# Nanobody mutations at a globin interface

The target was a globin from Alphaproteobacteria.

Target sequence: MATEAPALSPYDRIGGREVLRRITDRFYDLMDTDPAYAELRAMHAPDLSPMREALAGFLSGWCGGPRGWFEANPGKCMMSMHKPFPITRQTATQWADCMSRAIADAAPEDTEVADAMAQVLGQMAKGMARD

Starting nanobody, numbered sequentially along the chain: QVQLVESGGGLVQPGGSLRLSCAASGRTSDDFDIQYMAWFRQAPGQGLEAVATIYIMLGLTYYADSVKGRFTISRDNSKNTLYLQMNSLRAEDTAVYYCAAASLMDPGADYWGQGTLVTVSS

This is the structural model for those sequences.
């Protein structure tokens, strides 16, 4: 018995697809241009366009919105997708800081959801470090 | 692969309290697997109403206006158990209550319990 997701999800509260897109675009713009993230940037391909799409889709389902990315990537989660990569405390910290800045710069109207996103995503990134 | 089993329903007088439980089995302890868990209810002759939801990864909750301030959704941190504490019960809360979970790992399938009846009557 399938039903619609409950109303007022964190996805809806953050501002849906458009705000998540602003967050992910800002995240990769910062990573690409700010020397504070040079080590993190070096882990990525020269063209970030596929990563912008992937992260926006992941965050959509993660926040309680459409799960299209997960339908296209069955059996995948944050941990399993990052197993083959050598994530260090340094690059995980850069990721967390960059994401926190991107969320703040996108200025979502619902600050409770924005603060929760920054905290949880930052903790998830740091939890993946293997050094 | 998630199985949900509700318990805690029964007959209670107006103004009383009940706590519903929903035991989840077959899922991993990794919270990345679940998008949300929720309690829905269906009163006789009515459609399904989402009464309380917890979005697992963000830890954020939602309540229907009809239950705000009276119902509390929560989870046991060390167990895969979802709770609904229902206080100040009213006759209009009479319904079959269902536990549900939406998986991130299998987004084509939502998981539902079989329901537990709550009757609020003097």
């Amino acid at each position: 018995m399938a039903t619609e997701a409950p109303a007022l999800s964190p996805y809806d509260r953050i501002g849906g697809r458009e705000v998540l897109r602003r967050i992910t675009d800002r995240f990769y713009d910062l990573m690409d241009t700010d020397p504070a993230y040079a080590e993190l940037r070096a882990m990525h391909a020269p063209d970030l366009s596929p990563m912008r799409e992937a992260l926006a889709g992941f965050l959509s389902g993660w926040c309680g919105g459409p799960r299209g990315w997960f339908e296209a990537n069955p059996g995948k989660c944050m941990m399993s997708m990052h197993k083959p990569f050598p994530i260090t405390r340094q690059t995980a910290t850069q990721w967390a800081d960059c994401m926190s800045r991107a969320i703040a710069d996108a200025a979502p109207e619902d600050t409770e959801v924005a603060d929760a996103m920054a905290q949880v995503l930052g903790q998830m990134a740091k939890g993946m470090a293997r050094d | 692969q998630v199985q949900l089993v509700e318990s805690g329903g029964g007959l209670v007088q107006p103004g009383g309290s009940l706590r519903l439980s929903c035991a989840a089995s077959g899922r991993t302890s990794d919270d990345f697997d679940i998008q949300y868990m929720a309690w829905f209810r269906q009163a006789p002759g009515q459609g399904l109403e989402a009464v309380a939801t917890i979005y697992i990864m963000l830890g954020l909750t939602y309540y229907a206006d009809s239950v705000k301030g009276r119902f509390t959704i929560s989870r046991d941190n060390s167990k895969n158990t979802l709770y609904l504490q229902m206080n100040s019960l009213r006759a209009e809360d009479t319904a079959v209550y269902y536990c549900a979970a939406a998986s991130l790992m299998d987004p084509g399938a939502d998981y539902w319990g079989q329901g537990t009846l709550v009757t609020v009557s003097s």

All structures and binding changes described here were computed by a model, not measured.

## CDR2 at target W62 and P6

The first design carried M57Q in the binder's CDR2. Provided this mutation was present, the binder's hold on the target was predicted to tighten. Methionine had simply rested against target W62, a helix residue. Glutamine kept that contact and added a hydrogen bond to W62, suggesting that a polar tip on a similarly sized side chain suited the spot. This design became the baseline.

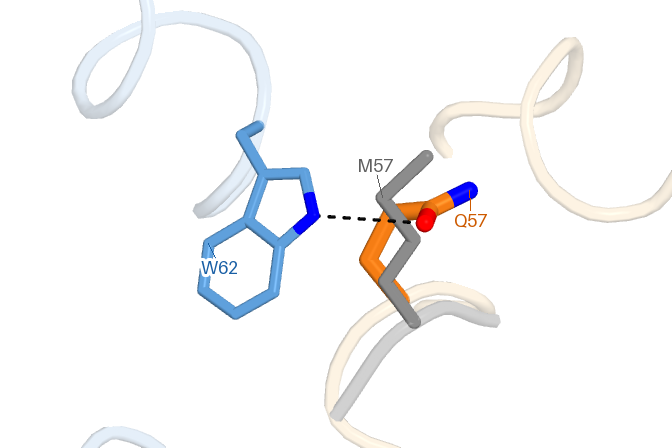
M57Q beside target W62, with the old side chain in gray, the new one in orange and the target in blue. Each close-up shows one of several predicted models, with close polar atoms joined by dashes; the discussion ignores those that don't recur across predictions.

Q57Y was likely, relative to the baseline, to be highly detrimental to binding. The model could not place this variant reliably, so its contacts were unknown. Tyrosine can also form hydrogen bonds, but its bulky, rigid ring may have been unable to meet target W62 as glutamine did. Q57 stayed.

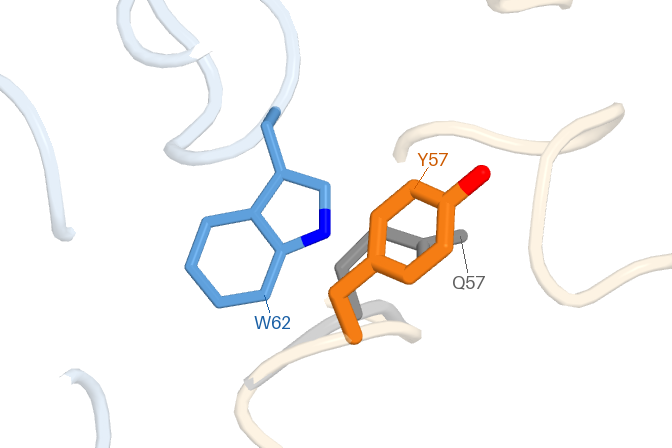
Q57Y beside target W62.

If Y55I was made, also in CDR2, the binder was expected to bind much worse. Y55 had hydrogen-bonded to the backbone of target P6 and lain against target S9, P10 and G64. No dependable complex emerged with isoleucine, whose short, branched side chain probably could not cover that surface as a flat ring did. The baseline was unchanged.

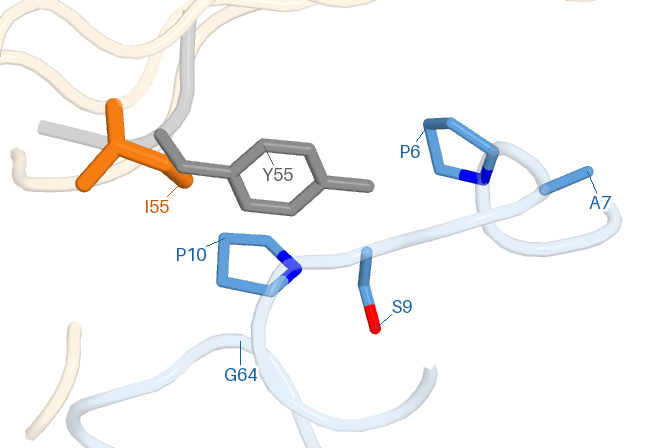
Y55I laid onto the earlier design's pose, with target P6, A7, S9, P10 and G64.

## CDR1 and CDR2 around target G64

Provided Q35R was present in CDR1, the binder's modelled hold loosened sharply. Q35 had formed hydrogen bonds to the backbone of target G61 and G65 while touching target G64 and R67. The variant's placement was uncertain, but a longer, positively charged side chain might have been crowded there and repelled by target R67. The mutation was dropped.

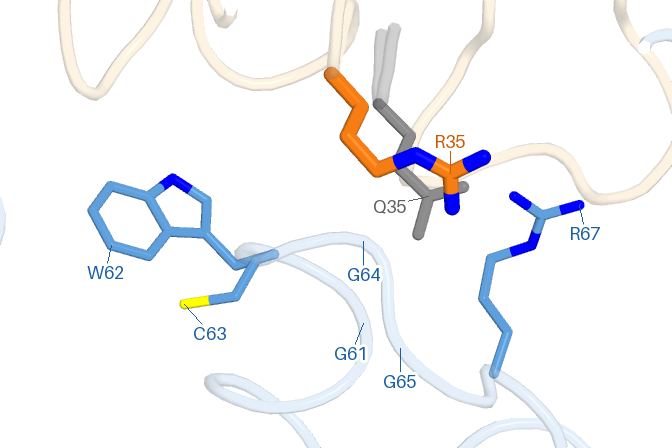
Q35R among target G61, G64, G65 and R67.

Q35F was likely to be far less favorable for binding than the baseline, and it too yielded no trustworthy structure. Phenylalanine is uncharged, so repulsion could not explain both results. A more plausible common cause was the loss of a compact amide that fitted against the target's backbone. Q35 was retained.

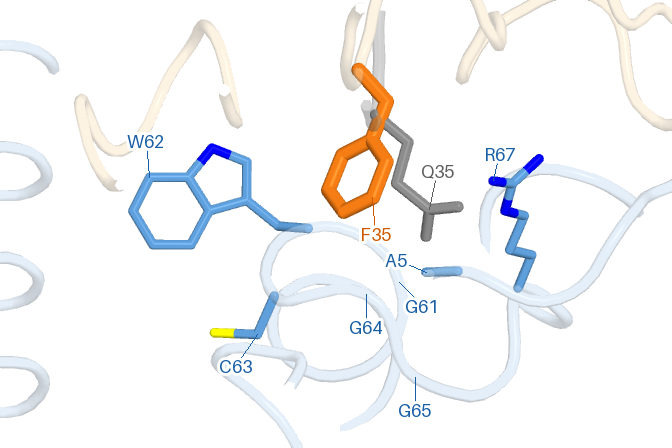
Q35F among target A5, G61, G64, G65 and R67.

If Y55W was made in CDR2, the binder was predicted to bind better. Tryptophan gave up the hydrogen bond to target P6 but lay against that residue as well as S9, P10 and G64. Read alongside Y55I, this suggested that a broad aromatic face mattered more than the hydroxyl.

Other contacts shifted too. Binder Q35 gained a hydrogen bond to the backbone of target W62 while releasing G64, G65 and R67. Binder L60 reached target A116, and binder L104 reached target W62. The baseline now carried M57Q+Y55W.

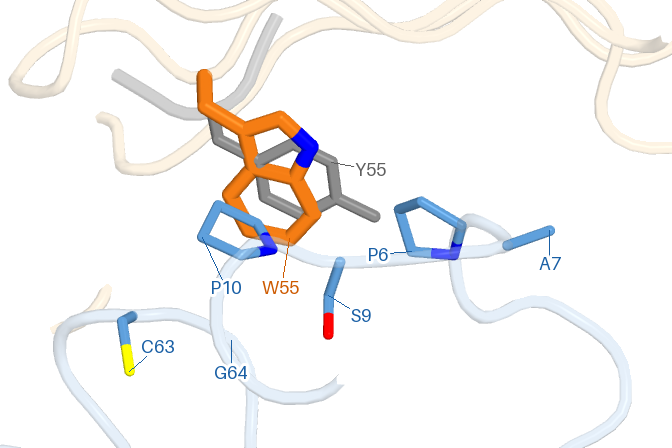
Y55W with target P6, S9, P10 and G64.

Provided Y36E+Q57G was present, spanning CDR1 and CDR2, the binder's hold was expected to weaken greatly. Binder Y36 had leaned on target P6, and binder Q57 had hydrogen-bonded to target W62. The variant could not be positioned with confidence. Putting a charge beside a nonpolar proline ring could have hurt, as could deleting the glutamine side chain, but the effects were inseparable. Neither mutation was kept.

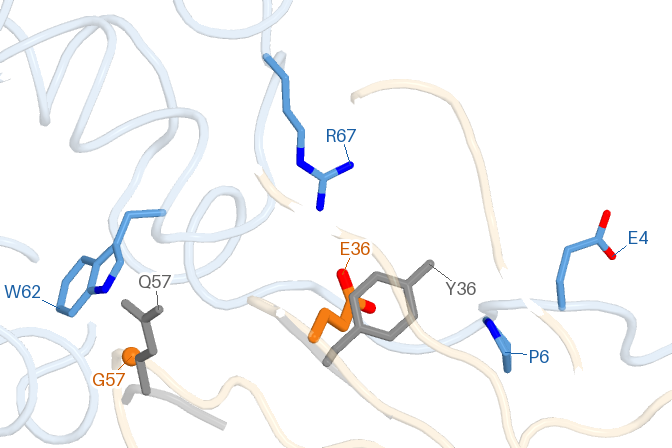
Y36E+Q57G with target E4, P6, W62 and R67.

## The binder's loops around target R67

A102P, in CDR3, was likely to be very damaging to binding compared with the baseline. Alanine had only grazed target R67, and the variant had no reliable placement, so contacts did not explain the result. Proline restricts the backbone and may have distorted the loop. A102 remained.

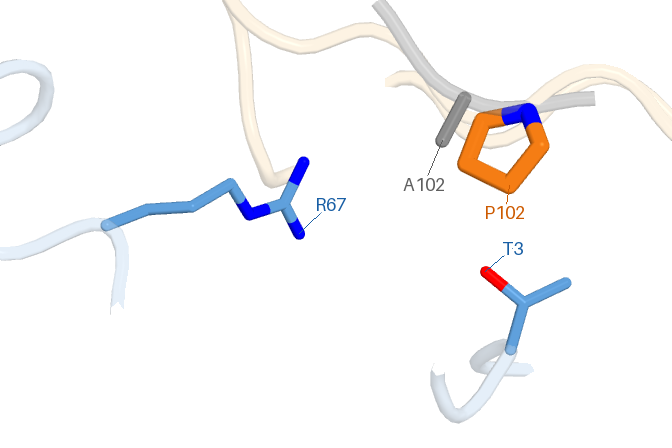
A102P with target T3 and R67.

If W55E+D110S was made, in CDR2 and CDR3, the binder was predicted to bind far worse. W55 had covered target P6, S9, P10 and G64, and D110 had formed a salt bridge with target R67. The model found no convincing arrangement for the variant. Losing either the aromatic face or the charge pair could have been responsible, and the baseline stood.

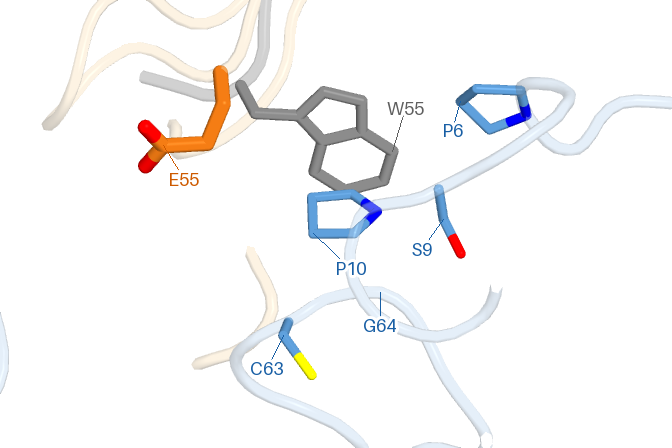
W55E laid onto the earlier design's pose, with target P6, S9, P10, C63 and G64.

Provided P107F was present in CDR3, the computed hold on the target loosened. Proline and phenylalanine both sat against F70 and E71 on a target helix, so the contacts offered no clear reason. Perhaps proline's rigidity was worth more than a larger hydrophobic surface. P107 was kept.

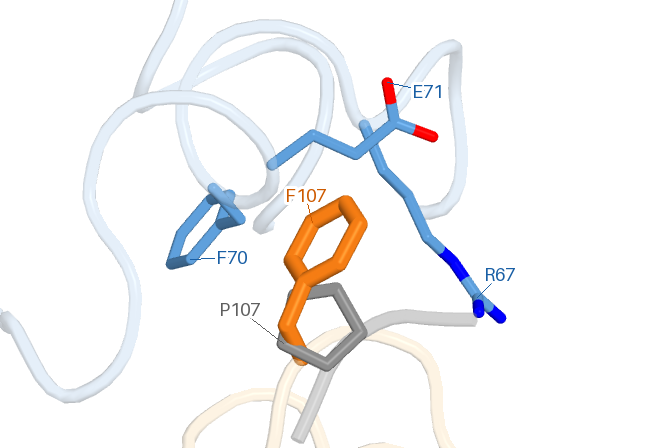
P107F with target R67, F70 and E71.

Q35F, now tried with W55 in place, was likely to be strongly detrimental to binding relative to the baseline. Here the CDR1 glutamine had hydrogen-bonded to target R67 and to the backbone of target G61 and W62. Phenylalanine merely brushed G61, W62 and G64, and binder L104 lost contact with target R67. This supported the inference that the site needed a well-placed polar group, and Q35 stayed.

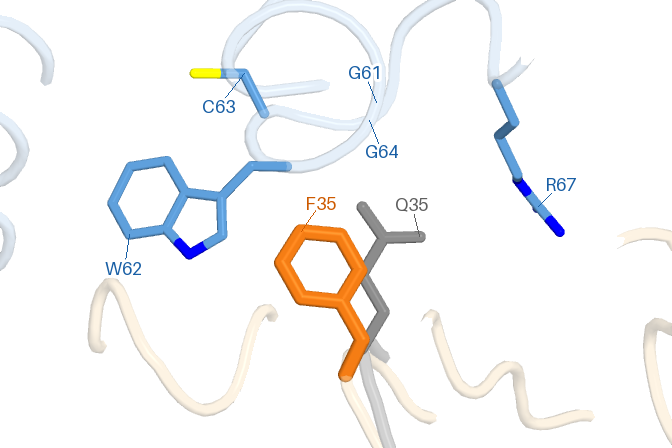
Q35F with target G61, W62, G64 and R67.

## CDR3 along target F70 and E71

If M105R+G108P was made in CDR3, the binder was expected to bind better. M105 had rested on target G75 and K76, whereas R105 only skimmed target C77. G108 had made no lasting contact, but P108 settled against target F70 and E71. Binder P107 left those same residues, and binder L104 left target W62.

The new proline thus appeared to take over its neighbor's job, possibly stiffening the loop as well, although this design alone could not apportion the credit. Both mutations entered the baseline.

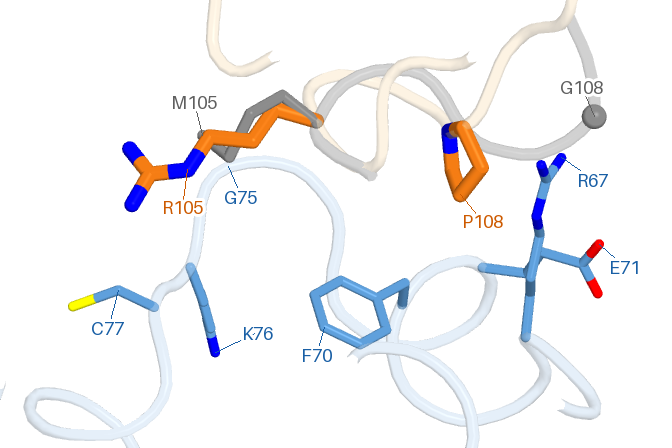
M105R+G108P with target F70, E71, G75, K76 and C77.

Provided R105G+P108G was present, the binder's hold was predicted to slacken. Position 105 traded a faint touch on target C77 for one on G75, while position 108 lost target F70 and E71. Binder P107 regained E71, binder Q57 lay against target W62, and binder Q35 exchanged its hydrogen bond to W62 for contact with target G64. Lost packing and added flexibility were both plausible causes. The pair was discarded.

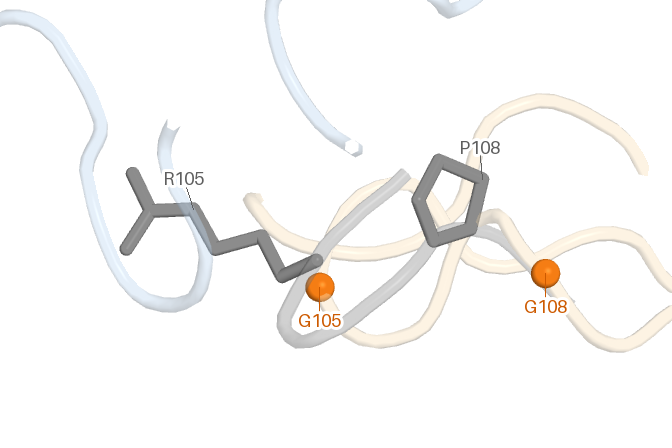
R105G+P108G with the old binder laid onto the new pose and no target residue close enough to be drawn.

P108S was likely, relative to the baseline, to be detrimental to binding. Serine made no steady contact where proline had met target F70 and E71. Binder L104 lost target R67, and binder Q35 moved a backbone hydrogen bond from target W62 to G65 while picking up G64 and R67. Because R105 was unchanged, this design isolated a contribution from P108, probably through its ring's packing, its rigidity or both. P108 stayed.

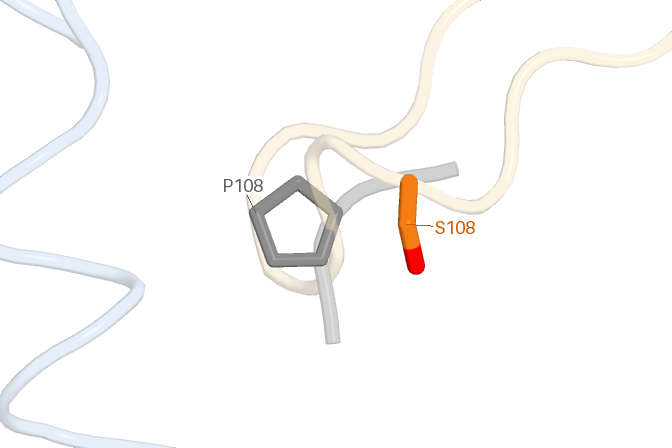
P108S with the old binder laid onto the new pose and no target residue near enough to appear.

If L104V+P108A was made in CDR3, the binder was predicted to bind much worse. L104 had touched target R67 and F70, but the shorter valine reached only F70, and alanine did not replace proline against F70 and E71. Binder Q57 gained packing against target W62, while the salt bridge from binder D110 to target R67 disappeared. Shrinking both side chains may have unseated the loop, though valine's own share was unknown. Neither mutation was carried forward.

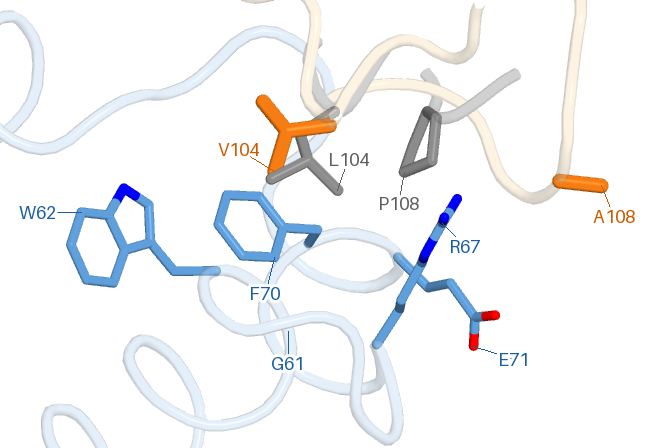
L104V+P108A with target G61, W62, R67, F70 and E71.

## The whole interface

The best design carried Y55W+M57Q+M105R+G108P. It was predicted to bind far better than the starting nanobody, and its interface was modelled with confidence.

Final sequence: QVQLVESGGGLVQPGGSLRLSCAASGRTSDDFDIQYMAWFRQAPGQGLEAVATIWIQLGLTYYADSVKGRFTISRDNSKNTLYLQMNSLRAEDTAVYYCAAASLRDPPADYWGQGTLVTVSS

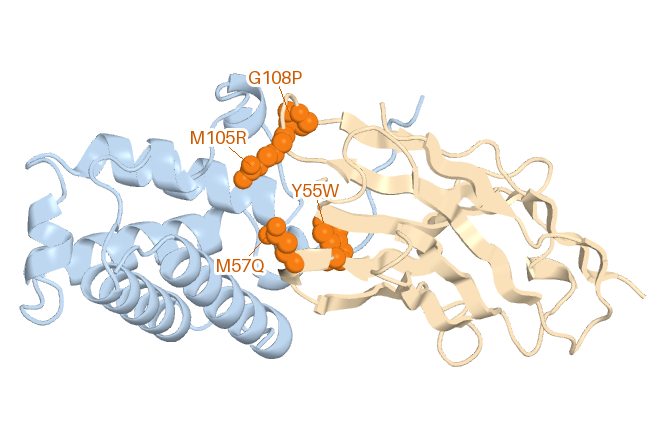
The final complex, with the target in pale blue, the binder in pale orange and the side chains that differ from the start as orange spheres.

In CDR1 and CDR2, the predictions favored a broad aromatic side chain at binder position 55, over target P6, S9, P10 and G64, with tryptophan the best of those tried. They also favored glutamine at 35, bonding to the backbone of target G61 and W62, and at 57, bonding to W62. Binder L58 and L60 supplied hydrophobic contact with target P10 and the helix bearing V113, A116 and V120, while binder Y36, T53 and Y62 lined target P6 to L8. None of these supporting residues was tested alone.

In CDR3, the predictions favored proline at 108 against target F70 and E71. Leucine at 104 and an acidic residue at 110 facing target R67 also seemed worth preserving, although that evidence came from paired mutations. The value of binder R105 itself remained unresolved.

The binder changes to avoid, by these predictions, were arginine or phenylalanine at 35, a nonaromatic residue at 55, tyrosine at 57, phenylalanine at 107 and a small, more flexible residue at 108. Proline was no general remedy for the loop: it was favored at 108, where its ring met the target, and strongly disfavored at 102.